A nanobody against ribosomal silencing factor RsfS

The surface that this nanobody covered on ribosomal silencing factor RsfS combined a hydrophobic loop, a stretch of strands bearing both nonpolar and charged side chains, and a helical region rich in aromatic residues and leucine. All the structures and binding effects described here came from computational prediction, and none was measured.

The target sequence was: MTATQHARDILQIAAAAADARSGTDIVALDVSGPLPLTDAFLLVSGRVERTVIAIASEVEDRLNEAGIRTLRREGKSEGRWVLLDFGDLVVHVFHEEDRMYYGLERLWKDCPVLPVAVPEHAE

The starting nanobody sequence was: QLQLVESGGGLVQAGGSLRLSCTASGSVYRMGWFRQGPGKEREFVASIYWENGSTYYVDSVKGRFTISRDNAKNTLYLQMNSLKSEDTAVYYCAADELRGPGWTSHWGKGTRVTVSS

A model of the two together, with the target as the first chain:
């Protein structure tokens, strides 16, 4: 099974939002094989807790503006790992120190990477 | 490891009703039902977010099927009304478990539903 065009469209919006708030290591994964209820993950790192929170807020705002409702949100107040669940897409924003946490290796090993376009910026 | 045990499948006449159950052995983030008909790929039927109870359905079952949960019994239900021969399938319970940044998914073994005309 592969990620739907809907999931890919909302992935592109989310990735652009994350990039706009200094998100790094932006990776999209097709999780529709191993996960029954979600097509794609977007993984993003922020350098400090405040940046993680800003990335999550921007992603949510841009998707909500596009009519994509947040179905569930976890962890935003701490800024270490924020989960934003939009149904077909789940966005994970990590503090960069926690990005290599044990559970992430399992998710990355078995899932194809989905292309997302973010501009390269020298800043 | 989270265990999922389905029950409630069987043979039923078209137009009839059947209720499926799935008991989870531990905490869940969300649960759902999938089905696989003869010669077909497994397809989504309905899901429910465990904490807030929000539900989602595939269009072909809207108005006929109702997903629900009982938090005290840690049990998922699917009430299937106005059954059609097209609903004949093995029905699978699925659950997502979320522990911090860790995410795992689980499937039940399935329960067979046969709708005769």

Numbering ran sequentially along each chain, without an antibody scheme. On the target, the loop included P34, L35, P36 and L37. The strands supplied nonpolar residues such as F41, L71, W81, L83 and F94, along with the charged R72, E74 and D85, while the helical part held Y102, L104, L107 and W108. Each round made a replacement in the nanobody and compared it with the working design, meaning the best sequence up to that point.

In round 1, R30Q was predicted to be deleterious. The starting arginine lay against target L37, hydrogen-bonded to target T38 and formed a salt bridge with target D85. The glutamine variant could not be placed reliably on RsfS, so its contacts were unknown. Glutamine is shorter and uncharged, and either difference may have mattered. The starting sequence remained the working design.

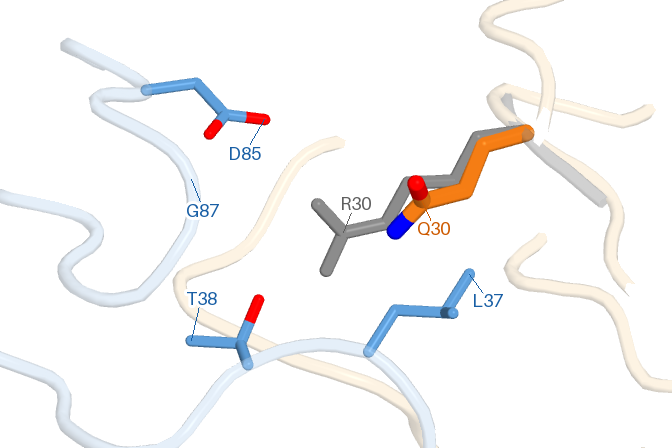
R30Q is overlaid on the earlier design's pose, with the old side chain in gray, the new one in orange and target L37, T38, D85 and G87 in blue. Dashes in these pictures mark polar contacts in a single prediction; the text goes by what most predictions agree on, which may be fewer bonds.

Round 2 tried P101V, and the prediction was deleterious. The proline had rested against the aromatic rings of target W81 and F94, whereas valine yielded no dependable model of the complex. Since valine is also small and nonpolar, proline's ring shape or its restraint of the backbone may have been what counted. Proline stayed.

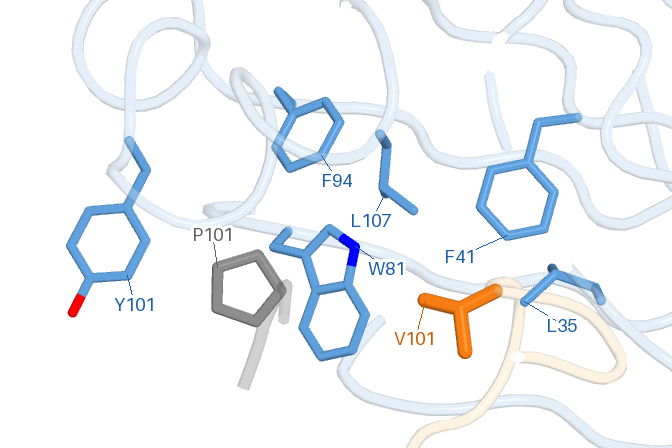
P101V is superimposed on the earlier pose, near target W81, F94 and Y101.

R30L, in round 3, was also computed to be deleterious. Leucine could in principle offer a nonpolar surface to target L37, but it could not reproduce arginine's polar bonds to target T38 and D85. The variant's placement was uncertain, leaving only the inference that hydrophobicity was not enough here. It was set aside.

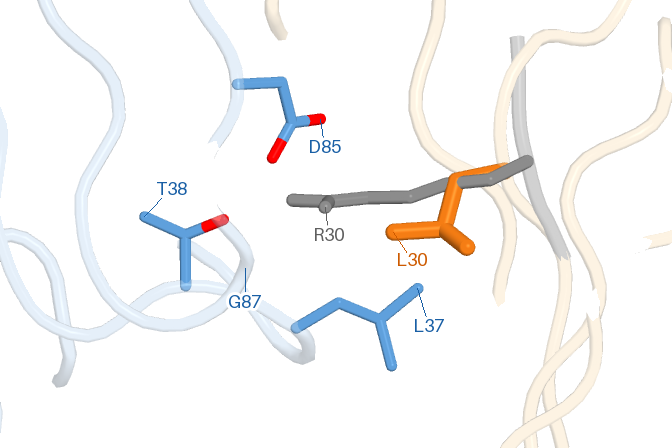
R30L is laid onto the earlier pose beside target L37, T38, D85 and G87.

Round 4 introduced S47K, which was predicted to be neutral. Serine had simply touched target L37. Lysine kept that contact, hydrogen-bonded to the same residue's backbone and formed a salt bridge with target D88. Meanwhile, nanobody D96 settled against target L37 and nanobody F44 lost contact with it. The new bonds may only have repaid the cost of desolvating and ordering a long, charged side chain. The working design kept serine.

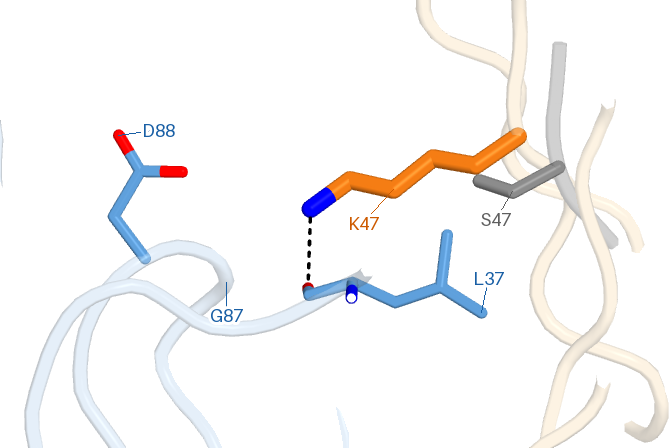
S47K is shown with target L37, G87 and D88.

The prediction for P101F in round 5 was deleterious. An aromatic ring might seem a natural partner for target W81 and F94, which the proline had contacted, but no trustworthy bound arrangement emerged. Like valine, phenylalanine lacks proline's backbone constraint, and its bulk may have added to the difficulty. The replacement was dropped.

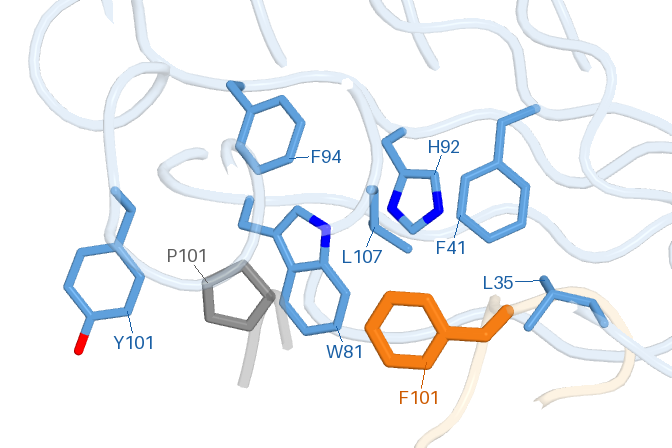
P101F is overlaid on the earlier pose, with target W81, H92 and F94 among its neighbors.

In round 6, D96L was predicted to be beneficial. Aspartate had only grazed target P36 and L37, while leucine nestled against both and against target L35. Nanobody S105 also gained contact with target L35 and a hydrogen bond to the backbone of target P34. In exchange, nanobody R30 lost its bonds to target T38 and D85, and nanobody S47 drew away from target L37. Presenting a nonpolar side chain to this greasy loop, in place of a charge, probably outweighed those losses. D96L entered the working design.

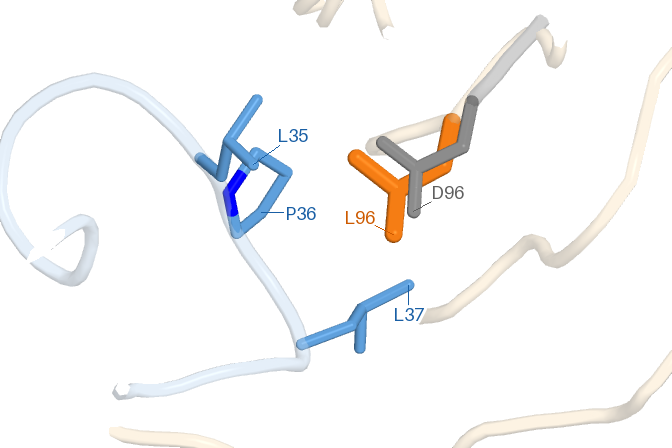
D96L is shown beside target L35, P36 and L37.

Round 7 repeated R30Q on this new background, where it was predicted to be strongly deleterious. Arginine now lay against target L37 and hydrogen-bonded to its backbone, and glutamine again left the complex poorly defined. Because the salt bridge to target D85 was already absent from the working model, that bridge alone could not explain the preference for arginine. Its reach toward the loop may have mattered too, and it was retained.

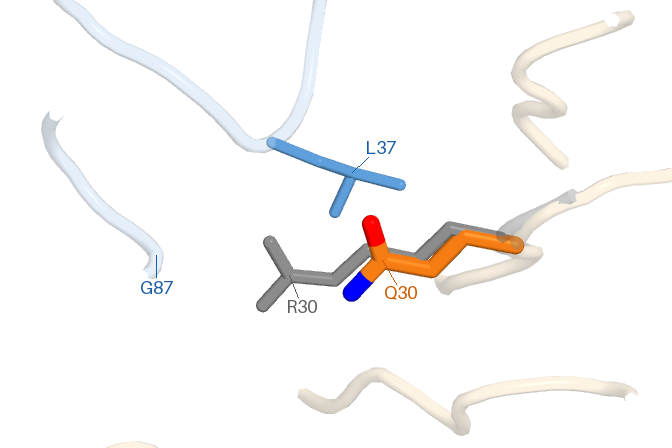
R30Q is superimposed on the earlier pose next to target L37 and G87.

S47Y followed in round 8, with a strongly deleterious prediction. Serine by then made only glancing contact with target L37, and the tyrosine variant had no reliable placement. Lysine had been tolerated earlier, so length alone seemed an unlikely cause. A rigid ring may have failed to fit where a flexible chain could bend. Serine stayed.

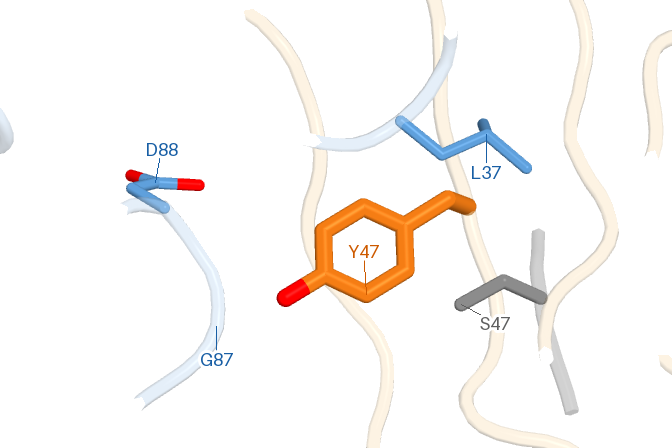
S47Y appears with target L37, G87 and D88.

Round 9 made the replacement W103M, which was predicted to be beneficial. Tryptophan had spread across target L35, F41, L83, V90, H92 and W108. Methionine contacted only L35 and F41 of that set, while nanobody N52 gained a hydrogen bond to the backbone of target L71. The reduced local contact did not itself explain the gain, though a slimmer, flexible side chain may have let the whole nanobody sit more comfortably. W103M was carried forward with D96L.

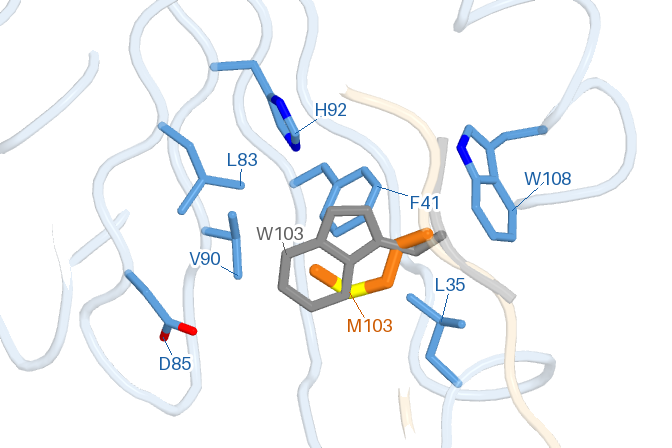
W103M is shown among target L35, F41, L83, V90, H92 and W108.

For Y29N, in round 10, the computed effect was strongly deleterious. Tyrosine had leaned on target R72 and hydrogen-bonded to target D85. No credible complex was obtained with asparagine, which can form hydrogen bonds but probably lacked the reach and broad ring surface to do both jobs. The working design was unchanged.

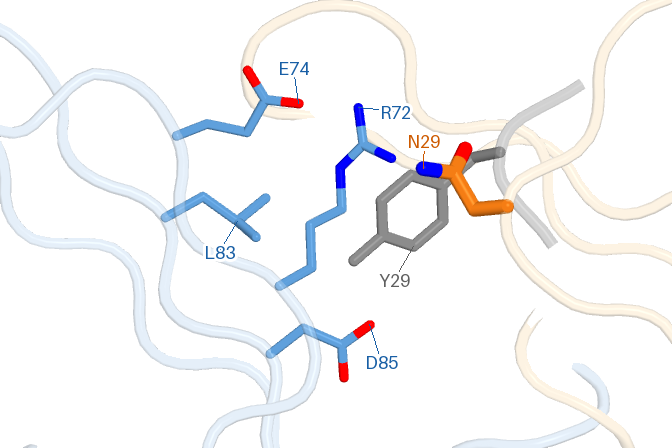
Y29N is drawn with target R72, E74, L83 and D85.

In round 11, R30Y was predicted to be strongly deleterious. Arginine's contact with target L37 and its hydrogen bond to that backbone gave way to an arrangement too uncertain to interpret. An amide, an aliphatic chain and an aromatic ring had now each fallen short, suggesting that the position favored arginine's combination of length, charge and hydrogen-bond donors. Arginine was kept.

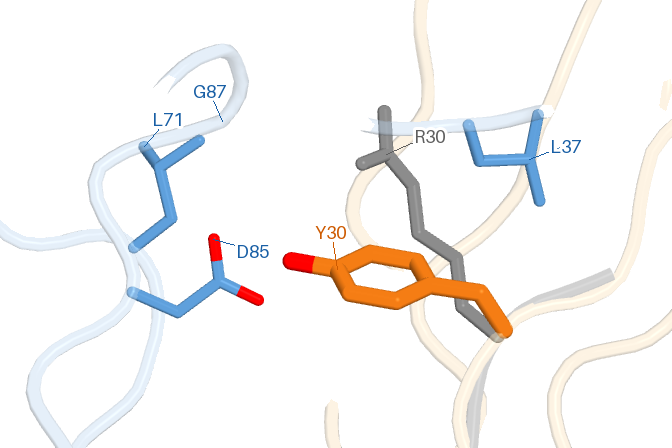
R30Y is laid onto the earlier pose with target L37, L71, D85 and G87.

Round 12 tested G102I, and it was predicted to be strongly beneficial. Glycine, having no side chain, had scarcely reached target L104. Isoleucine made contact with target L107 in the helical region, and nanobody L98 picked up contact with target E74. The likely explanation was that isoleucine covered hydrophobic surface that glycine had left unused, perhaps while stiffening the binding loop. G102I joined D96L and W103M in the working design.

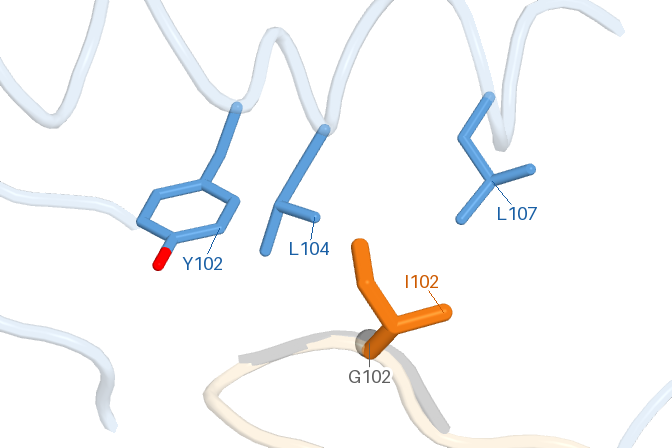
G102I is shown near target Y102, L104 and L107.

Y49S drew a deleterious prediction in round 13. Tyrosine had lain across target L71, R72 and D85, hydrogen-bonding to the aspartate, whereas serine merely brushed target L71. Nanobody Y29 gained packing against target D85, and nanobody R30 formed a salt bridge to that residue and a hydrogen bond to the backbone of target G87. Nanobody L98, however, lost target E74. The rearrangement apparently did not make up for the missing tyrosine, so it was not adopted.

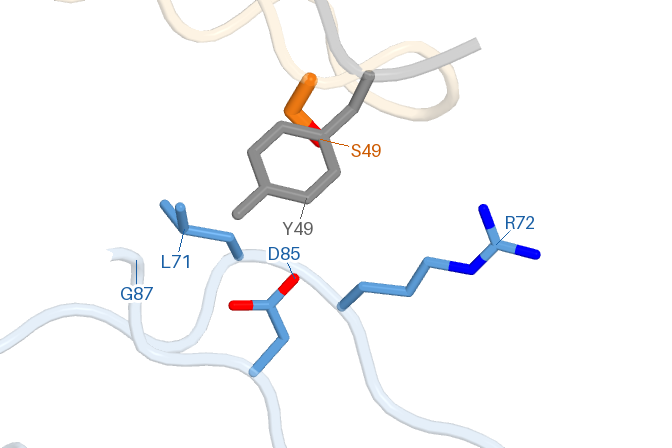
Y49S appears beside target L71, R72, D85 and G87.

In round 14, T104S was predicted to be neutral. Threonine and serine each only skimmed target L35, so the methyl group that distinguishes them probably contributed little to the interface. The working design retained threonine.

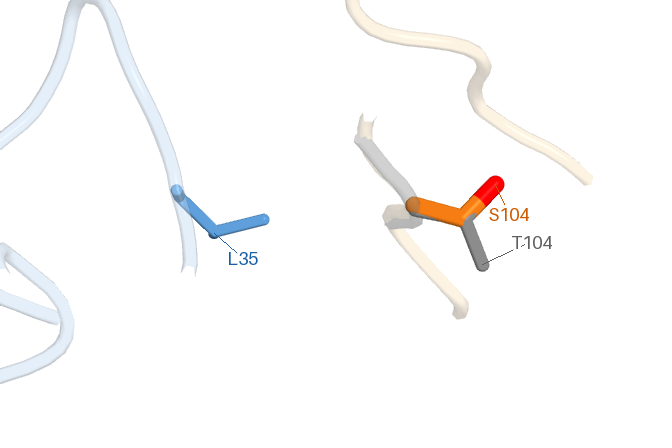
T104S is shown next to target L35.

Round 15 brought L98F, modelled as strongly deleterious. Leucine had fitted against target E74 and L83. Phenylalanine kept target L83 but exchanged E74 for W81. That exchange did not obviously account for so large a penalty, although a broad, flat ring may have suited the space less well than leucine's compact branch. Leucine stayed.

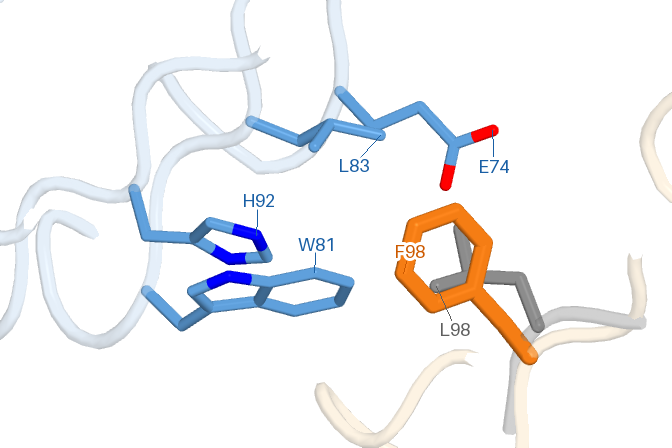
L98F is drawn among target E74, W81, L83 and H92.

L98Y, in round 16, was likewise predicted to be strongly deleterious. Tyrosine met target L83 and H92 and gave up leucine's contact with target E74, while nanobody L96 lost its hold on target L35. With both aromatic replacements faring badly, the ring was a more plausible cause than the hydroxyl. This variant was also set aside.

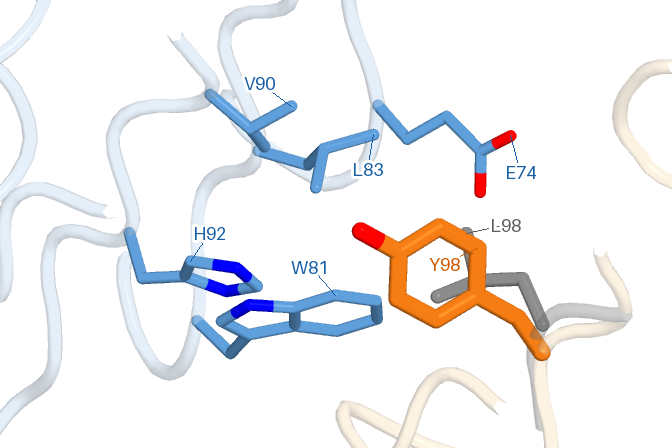
L98Y is shown with target E74, W81, L83, V90 and H92.

In round 17, the prediction for P101M was strongly deleterious. Proline had sat among target W81, F94 and Y102. Methionine kept only W81 of these and reached toward target L83. Nanobody Y29 gained packing against target D85, as did nanobody M103 against target V90, but nanobody Y49 and E51 no longer lay against target R72. Even the separation of nanobody E51 from the like-charged target E74 did not rescue the variant. Together with valine and phenylalanine, this suggested a need for proline's compact ring and fixed backbone, and proline was kept.

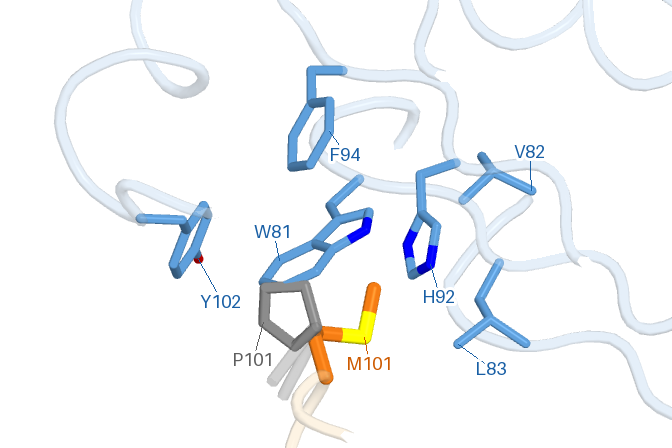
P101M appears among target W81, L83, H92, F94 and Y102.

The best design of the series was D96L/G102I/W103M. It was predicted to be far better than the start, and its interface was modelled with confidence.

Its sequence was: QLQLVESGGGLVQAGGSLRLSCTASGSVYRMGWFRQGPGKEREFVASIYWENGSTYYVDSVKGRFTISRDNAKNTLYLQMNSLKSEDTAVYYCAALELRGPIMTSHWGKGTRVTVSS

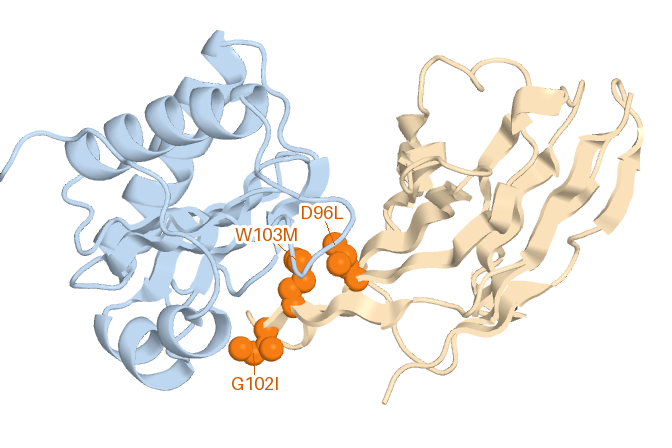
The whole final complex is shown with RsfS in pale blue, the nanobody in pale orange and the side chains of D96L/G102I/W103M as orange spheres.

Overall, the predictions favored a binder that met the hydrophobic parts of RsfS with nonpolar side chains of moderate size. That meant nanobody L96 against target L35, P36 and L37, nanobody I102 against target L107, and nanobody M103 against target L35 and F41. Nanobody F34, F44, A94, S105 and W107 also lined the target loop, though none was varied. Shape appeared to matter as well, with leucine preferred at nanobody position 98, beside target E74 and L83, and proline at 101, among target W81, F94 and Y102.

For the polar contacts, the predictions favored tyrosines at nanobody positions 29 and 49, each lying against target R72 and hydrogen-bonding to target D85, and arginine at nanobody position 30, reaching the backbone of target L37. They offered no clear reward for a salt bridge from nanobody position 47 or for trimming position 104. The nanobody changes they disfavored were shortening those tyrosines, replacing R30 or P101, putting aromatic rings at 47 or 98, and leaving an aspartate at 96 or a glycine at 102 opposite the target's hydrophobic surface.